Biochemist: The target is a DUF1749 domain-containing protein from Hymenobacter: MEQNLQANKTKQVYVVPRWGGSPSDDWYPWLKQQLESSADANYQVHLLNMPAWDLPVIERANEHLAKVLPPEKLNGNVYLVGHSVGCLAILHYLAQAAAQYSKNPPLIGGVLCVAGWFSVDSPWQDILNWIHAPIDYEAARQLIPKNKLTVLLSDDDPYTSEFQENERLWVERLHSNVSILAGRQHFSSQLDSDVLDAIRDLAGTLTEPADSAQV

The starting design is a 92-residue minibinder: MRERIEWSASLEEEDGNRSLRVIARNRDGSNAAEMIRSEDDIEDHPSPADALRALFSRALAMIRRSGRSPLRSALKGDPESRRVMREVLEEQ

Here is the predicted structure of the unmutated complex.
Amino acid sequence: MEQNLQANKTKQVYVVPRWGGSPSDDWYPWLKQQLESSADANYQVHLLNMPAWDLPVIERANEHLAKVLPPEKLNGNVYLVGHSVGCLAILHYLAQAAAQYSKNPPLIGGVLCVAGWFSVDSPWQDILNWIHAPIDYEAARQLIPKNKLTVLLSDDDPYTSEFQENERLWVERLHSNVSILAGRQHFSSQLDSDVLDAIRDLAGTLTEPADSAQV
Amino acid sequence: MRERIEWSASLEEEDGNRSLRVIARNRDGSNAAEMIRSEDDIEDHPSPADALRALFSRALAMIRRSGRSPLRSALKGDPESRRVMREVLEEQ
């Protein structure tokens, strides 16, 4: 009997965009193309088209995430990538998903939070609901393996000038591995190699630049 | 003029929880990158020195992927942290 190649199971990556974002924005389609063309691993990237995302509503986002990724389908091959408000949508979803388990909740593969925040400078009326809504961080962490929550922040994000306080909160609340990068603004470029590297690292497919380091 | 990076490492503790920080600083005093690890990461290693070795190696790789060379590095931190970072640099 031949062994199954279960170690080659497809890694499922779900991307929740920034406020007003769609599957065609920023680095989202580039990330999908890069991951799905990998020679060493099988990826499937789901660029989510969130309902009415020009005016995100927490309950609507939670309902949609539970529909496209029902909690009973969570497993070690699932990776969640949030951008800006999408990071909070993921945390709300994970906290609710964790509440559905009485014992031994499954662990997902990891979470990448790009430009994640808990507050913003000069918040506008509709964003206040996201800033003030409580999140059960302990519940959300139950589904994330240790060391598998990565946060990328920028030192010049126009929405979150208090990036050091933001870093402190991500570490305190979620026990995150945080990187503060220079000059990335709100991470709205058409490609971002640090986003790609971060998800590959979470999935265990990041290769060291050993060939480029040889002289 | 050569581009220079000042690397600093610190192990901080707040309310019984440690965090490990590595900063790559440009000549003009701005940060090129800053990487932080929580108590969970530190405990996943045999020692804080091993956690620093892993983090600094990652930070070096990040800087190299951005197209910068850590050719001339200045190291800051306590003596053990500087020793660990120097060992990683010598392995390059």

Where do they meet?

Structural biologist: The binder's third strand pairs with the target strand running from Asn177 to Leu181. Around it, the target presents Lys146, Asn147 and His175 in loops, and the acidic Glu167, Asp197 and Asp201 in helices. Every structure and binding effect we discuss is computed, not measured.

Biochemist: The start is our first incumbent, the best design so far and the base for new mutations. Take A24L with E34N. Binder Ala24, in strand 2, has no steady contact; Glu34, in strand 3, packs against target Ile180 and pairs with its backbone. Where does this design land?

Structural biologist: Below the incumbent in the predictions, with no reliable bound arrangement. Asparagine may suit the pairing strand poorly, though either mutation could be responsible.

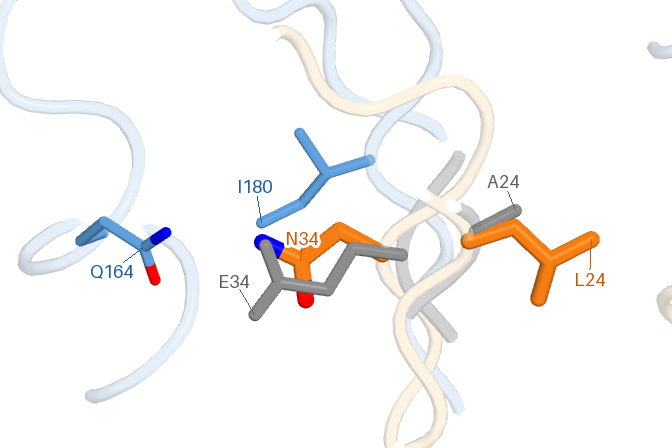
E34N and A24L overlaid on the earlier pose near target Gln164 and Ile180, with old side chains gray, new ones orange and target residues blue. These views use one predicted model apiece and draw its polar contacts as dashes; the text counts only contacts that most of the models share.

Biochemist: E34K changes the same strand position, and D44T replaces a helix 1 aspartate that hydrogen-bonds to target Asn147. Would they make the binder better?

Structural biologist: Probably not; it looks worse, and its placement is uncertain. Threonine may not reproduce the hydrogen bond, but the charge reversal could matter too.

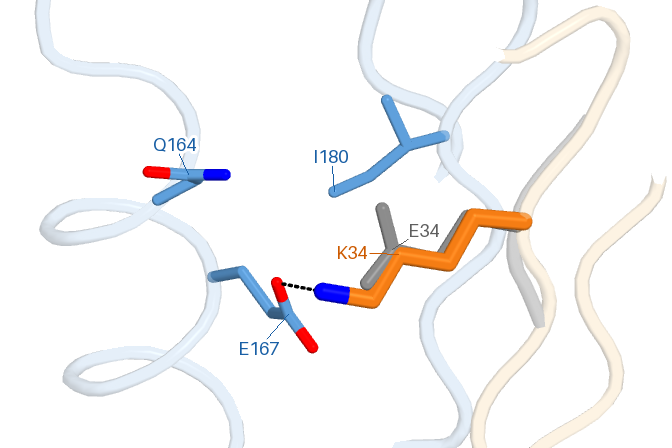
E34K beside target Gln164, Glu167 and Ile180.

Biochemist: Next are R21D and I36F. Binder Arg21, in strand 2, forms a salt bridge with target Glu167. Binder Ile36, in strand 3, rests against target Glu167, Val178 and Ile180, and pairs with Val178's backbone. Is binding predicted to strengthen or weaken?

Structural biologist: To weaken, with no dependable pose. Aspartate may repel Glu167, and phenylalanine may crowd the paired strands.

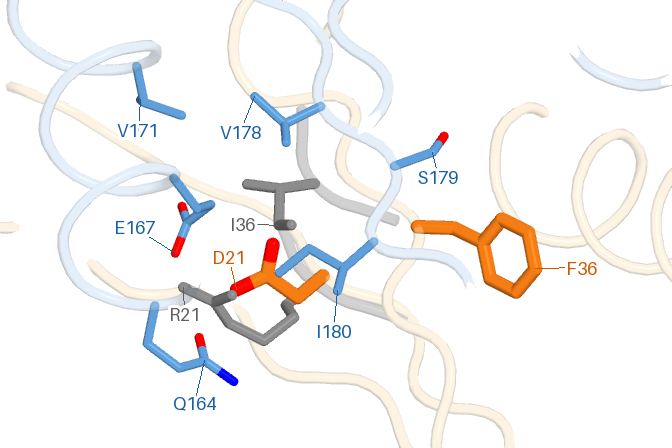
I36F and R21D overlaid on the earlier pose near target Glu167, Val171 and Val178.

Biochemist: R21W replaces that arginine, and S38I replaces a loop serine that touches target His175 and hydrogen-bonds to its backbone. Are they likely to hurt?

Structural biologist: Yes, predicted binding suffers, and no clear complex emerges. Trading two polar contacts for hydrophobic bulk is a plausible cause.

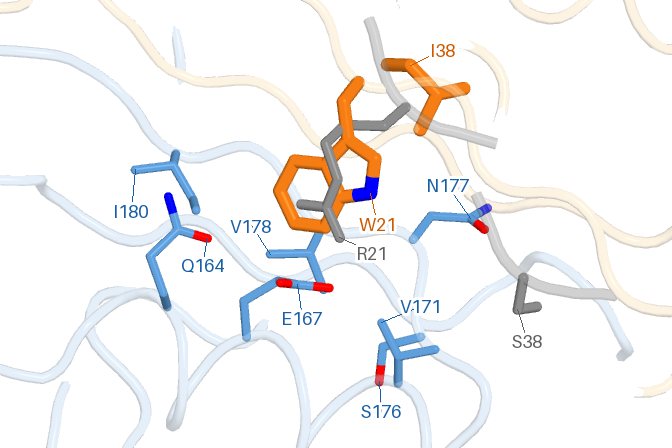
S38I and R21W overlaid on the earlier pose near target Glu167, Ser176 and Asn177.

Biochemist: E34L and S38R change the residues against target Ile180 and His175. Where does that design fall?

Structural biologist: Below the incumbent, by prediction, and without a settled pose. Both replacements for binder Ser38 are large, so space may be tight, but neither comes alone.

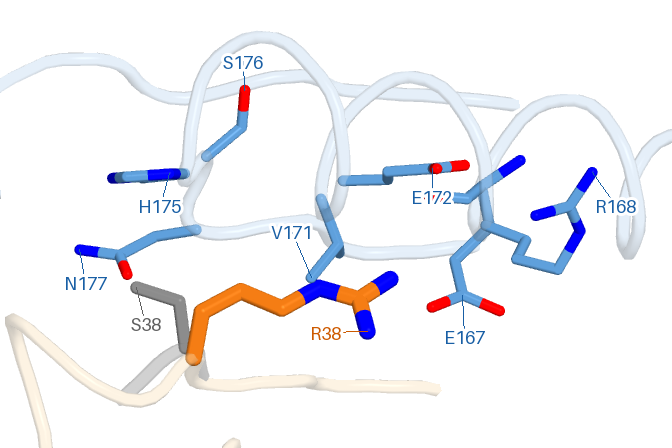
S38R overlaid on the earlier pose near target Val171, Glu172 and His175.

Biochemist: I36V trims the residue against target Val178. R65D replaces a helix 2 arginine that packs and forms a salt bridge with target Asp197. Would they help?

Structural biologist: Probably not; the design looks worse and cannot be placed reliably. I suspect repulsion between the new aspartate and Asp197.

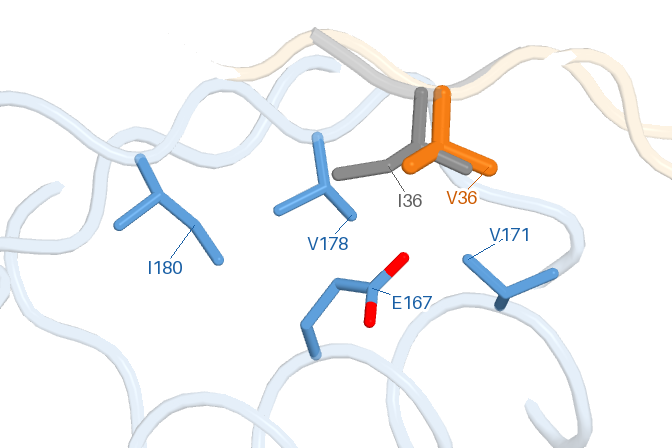
I36V among target Glu167, Val171, Val178 and Ile180.

Biochemist: Now N31L and A33G. Binder Asn31, in a loop, grazes target Asp155 and Ala182; binder Ala33, in strand 3, grazes target Ile180 and Leu181. Stronger or weaker?

Structural biologist: Predicted to be far stronger, so this becomes the incumbent. Leu31 packs against target Ile180, which binder Ile36 relinquishes. Binder Arg65 gains a salt bridge to target Asp194, although binder Glu34 now lies near the like-charged target Glu167. Leucine probably covers hydrophobic surface, and glycine may let the strand settle.

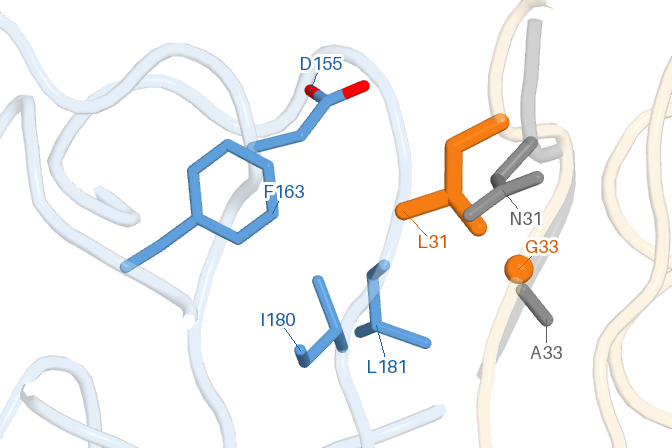
N31L and A33G near target Asp155, Phe163, Ile180 and Leu181.

Biochemist: L31M replaces that leucine on target Ile180, and A32I enlarges a strand residue that skims target Ala182. Is that likely to hurt?

Structural biologist: Yes, predicted binding drops sharply. Met31 reaches target Asp155, Ile180 and Ala182, but binder Met62 leaves target Leu181, and the bridge to target Asp194 disappears. The new side chains may shift the binder at helix 2's expense.

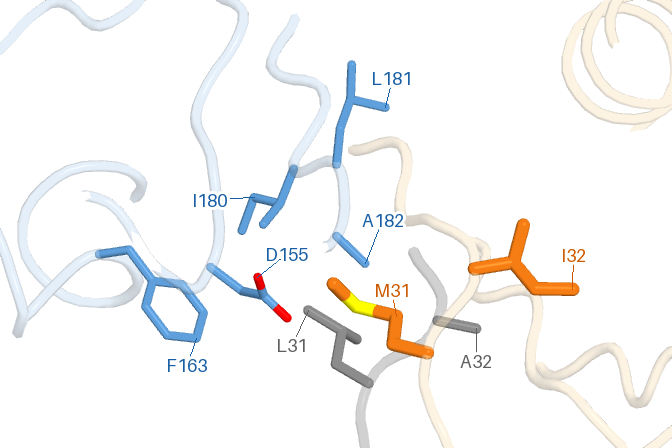
L31M and A32I near target Asp155, Ile180 and Ala182.

Biochemist: R27A changes a loop residue with no steady contact. I36P replaces the isoleucine now against target Glu167, Val171 and Val178. Where does this land?

Structural biologist: Far below the incumbent, with no trustworthy predicted pose. Proline lacks a backbone amide hydrogen, so it probably disrupts pairing with Val178.

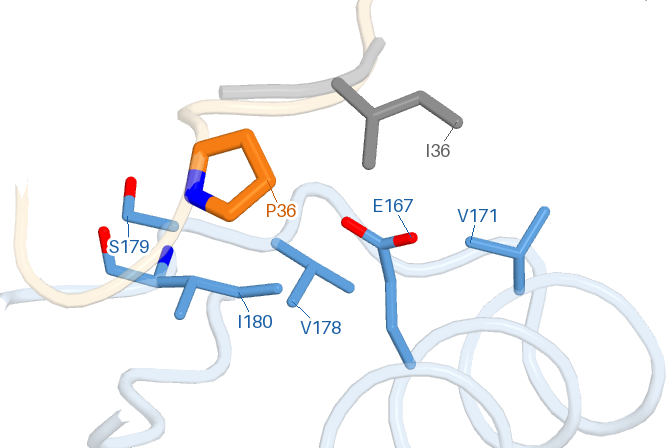
I36P overlaid on the earlier pose near target Glu167, Val171 and Val178.

Biochemist: D41F and D44E alter two helix 1 aspartates that hydrogen-bond to target Asn147, Asp41 through its backbone. Would they improve the binder?

Structural biologist: Probably, yes, and both carry forward. The hydrogen bonds persist, and Phe41 also packs against Asn147. The ring may add contact surface while glutamate offers longer reach; their contributions cannot be separated.

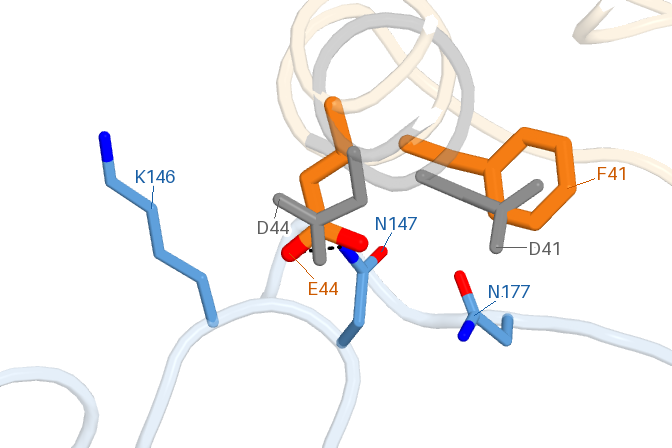
D41F and D44E beside target Lys146, Asn147 and Asn177.

Biochemist: R21N replaces the arginine bridging to target Glu167, and R65N the one bridging to target Asp194 and Asp197. Does predicted binding strengthen or weaken?

Structural biologist: Neither; it stays about the same, and the incumbent stands. Asn21 has no steady partner, but Asn65 hydrogen-bonds to both aspartates and touches target Ser193. Binder Arg37 and Arg58 gain contacts with target Val178 and Leu206, respectively. Together these may offset the lost bridges.

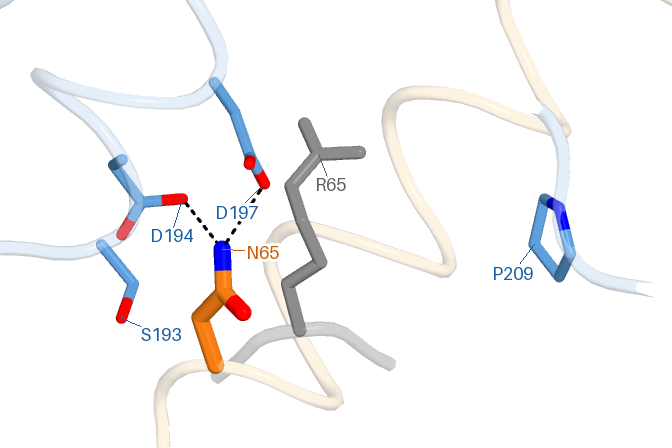
R65N near target Ser193, Asp194 and Asp197.

Biochemist: I36D changes the residue against target Glu167, Val171 and Val178, and S69F a loop serine without a steady partner. Are they likely to do harm?

Structural biologist: Yes, the predicted loss is large, and the pose is unresolved. Aspartate would put negative charge beside two valines and a glutamate, probably a poor match.

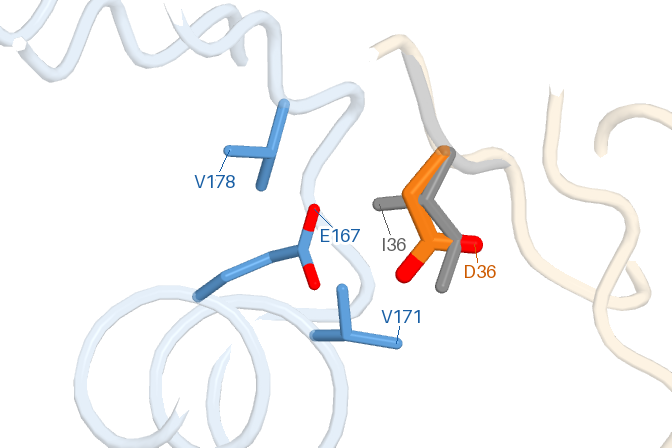
I36D overlaid on the earlier pose near target Glu167, Val171 and Val178.

Biochemist: L31N restores asparagine where leucine now touches target Asp155 and Ile180. R65S shortens the arginine bridging to target Asp194 and Asp197. Where does that rank?

Structural biologist: Below the incumbent, as computed. Asn31 hydrogen-bonds to Asp155 but loses Ile180, and Ser65 bonds only to Asp194. These bonds seem insufficient to replace what is lost.

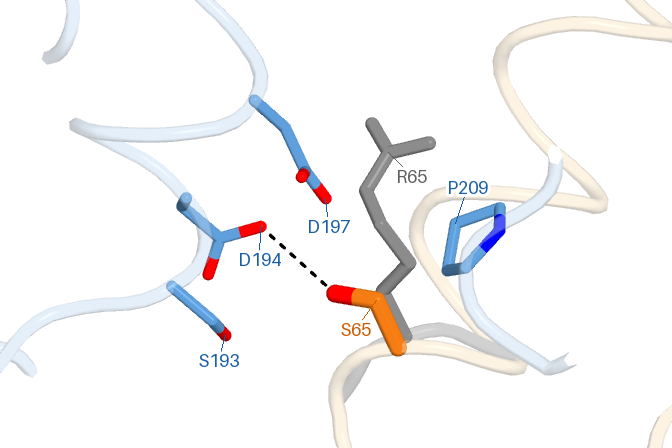
R65S near target Ser193, Asp194 and Asp197.

Biochemist: G33A restores a methyl where glycine skims target Ile180, and R37F replaces a strand 3 arginine lying against target Asn177. Would that be better?

Structural biologist: Probably not; it looks worse. Both contacts remain, and binder Ser38 even gains a backbone hydrogen bond to Asn177, so the contacts don't explain the decline.

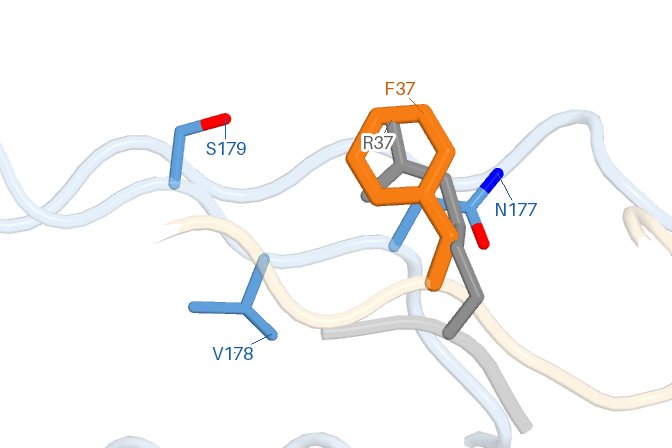
R37F beside target Asn177, Val178 and Ser179.

Biochemist: L31I changes the leucine on target Asp155 and Ile180. E34H replaces the glutamate paired with Ile180 and close to target Glu167. Stronger or weaker?

Structural biologist: Predicted to be much weaker, with no convincing pose. Any relief of charge repulsion is apparently outweighed, perhaps by a poor fit of isoleucine's branch or histidine's ring.

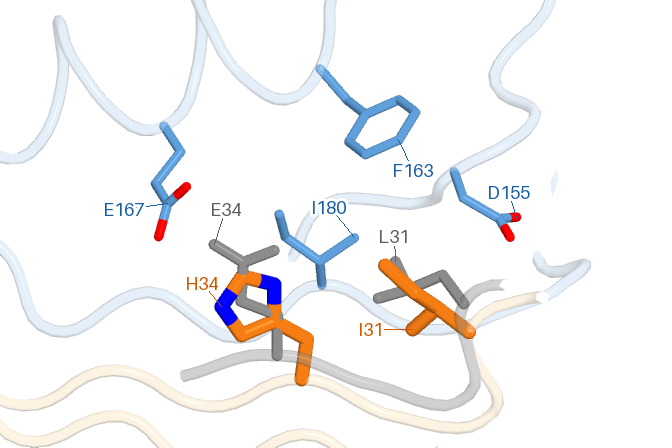
E34H and L31I near target Asp155, Phe163, Glu167 and Ile180.

Biochemist: M35L and R37N alter strand 3 residues resting on target Ser179 and Asn177, respectively. Is the interaction likely to suffer?

Structural biologist: Yes, severely, in the prediction. Yet both contacts survive, and binder Ser38 and Arg65 add others, so the cause isn't evident from the interface.

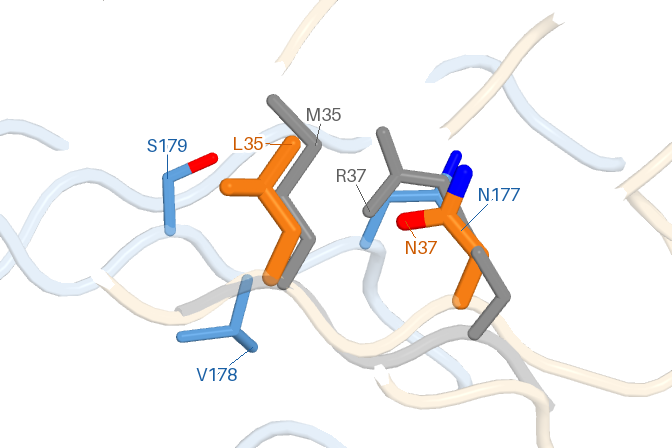
R37N and M35L beside target Asn177, Val178 and Ser179.

Biochemist: A32T changes the alanine grazing target Ala182, and R64E a helix 2 arginine with no steady contact. Where does this design land?

Structural biologist: It is predicted to fall below the incumbent. Thr32 still grazes Ala182, and Glu64 only brushes target Pro209. Those contacts explain little, though extra negative charge may be unwelcome near an acidic surface.

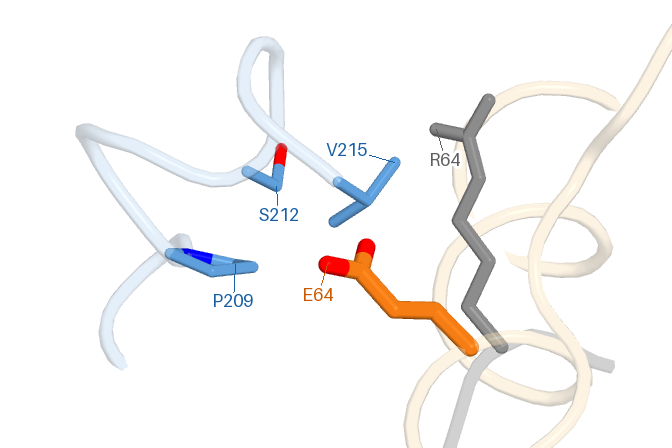
R64E near target Pro209, Ser212 and Val215.

Biochemist: I36V shortens the isoleucine against target Glu167, Val171 and Val178, and S57R replaces a helix 2 serine with no steady contact. Would they make the binder better?

Structural biologist: Probably, yes; this becomes the incumbent. Val36 stops packing against Val178 but keeps the backbone bond and its other contacts, while binder Ser38 settles against target His175. Arg57 has no steady partner, though its charge may complement the acidic target from a distance. Neither earns sole credit, but this points toward R65D as the problem in the earlier valine design.

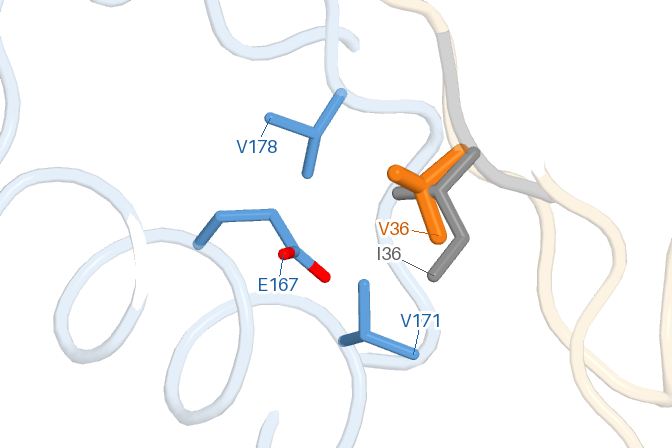
I36V among target Glu167, Val171 and Val178.

Biochemist: Which design is best overall?

Structural biologist: That one, carrying N31L, A33G, I36V, D41F, D44E and S57R. It has a confidently modelled interface and is predicted to bind far better than the start: MRERIEWSASLEEEDGNRSLRVIARNRDGSLAGEMVRSEDFIEEHPSPADALRALFRRALAMIRRSGRSPLRSALKGDPESRRVMREVLEEQ

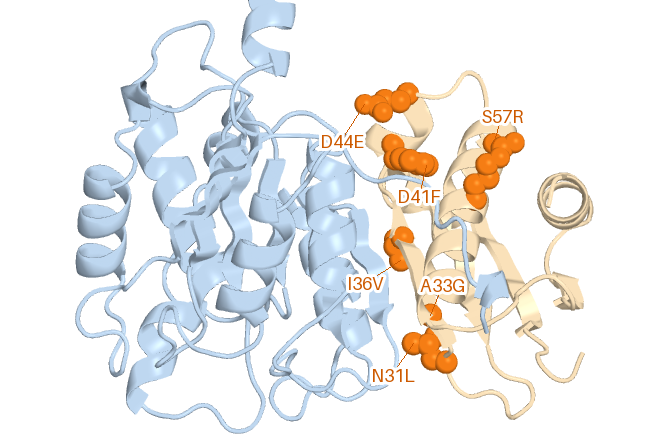
The final complex, with the target pale blue, the binder pale orange and side chains that differ from the start as orange spheres.

Biochemist: What does this target want from a binder?

Structural biologist: The predictions favor a strand whose positions 34 and 36 pair with the backbones of target Ile180 and Val178. They favor valine or isoleucine at 36, and leucine at 31 covering Ile180, together with glycine at 33. Designs do better keeping binder Ala32, Glu34, Met35, Arg37 and Ser38, although paired mutations blur individual blame.

Beside the strand, binder Phe41 and Glu44 offer packing and hydrogen bonds to target Asn147, and binder Asp40 bonds to target His175. From helix 2, Met62 covers target Leu181, while Arg58 and Arg65 meet target Asp201 and Asp197. Binder Arg21 bridges to target Glu167, though asparagines at 21 and 65 together do about as well as the arginines.

The predictions argue against proline, aspartate or an aromatic ring at binder position 36, larger side chains at 32 and 38, and new acids at 21, 64 or 65, near the target's own negative charges.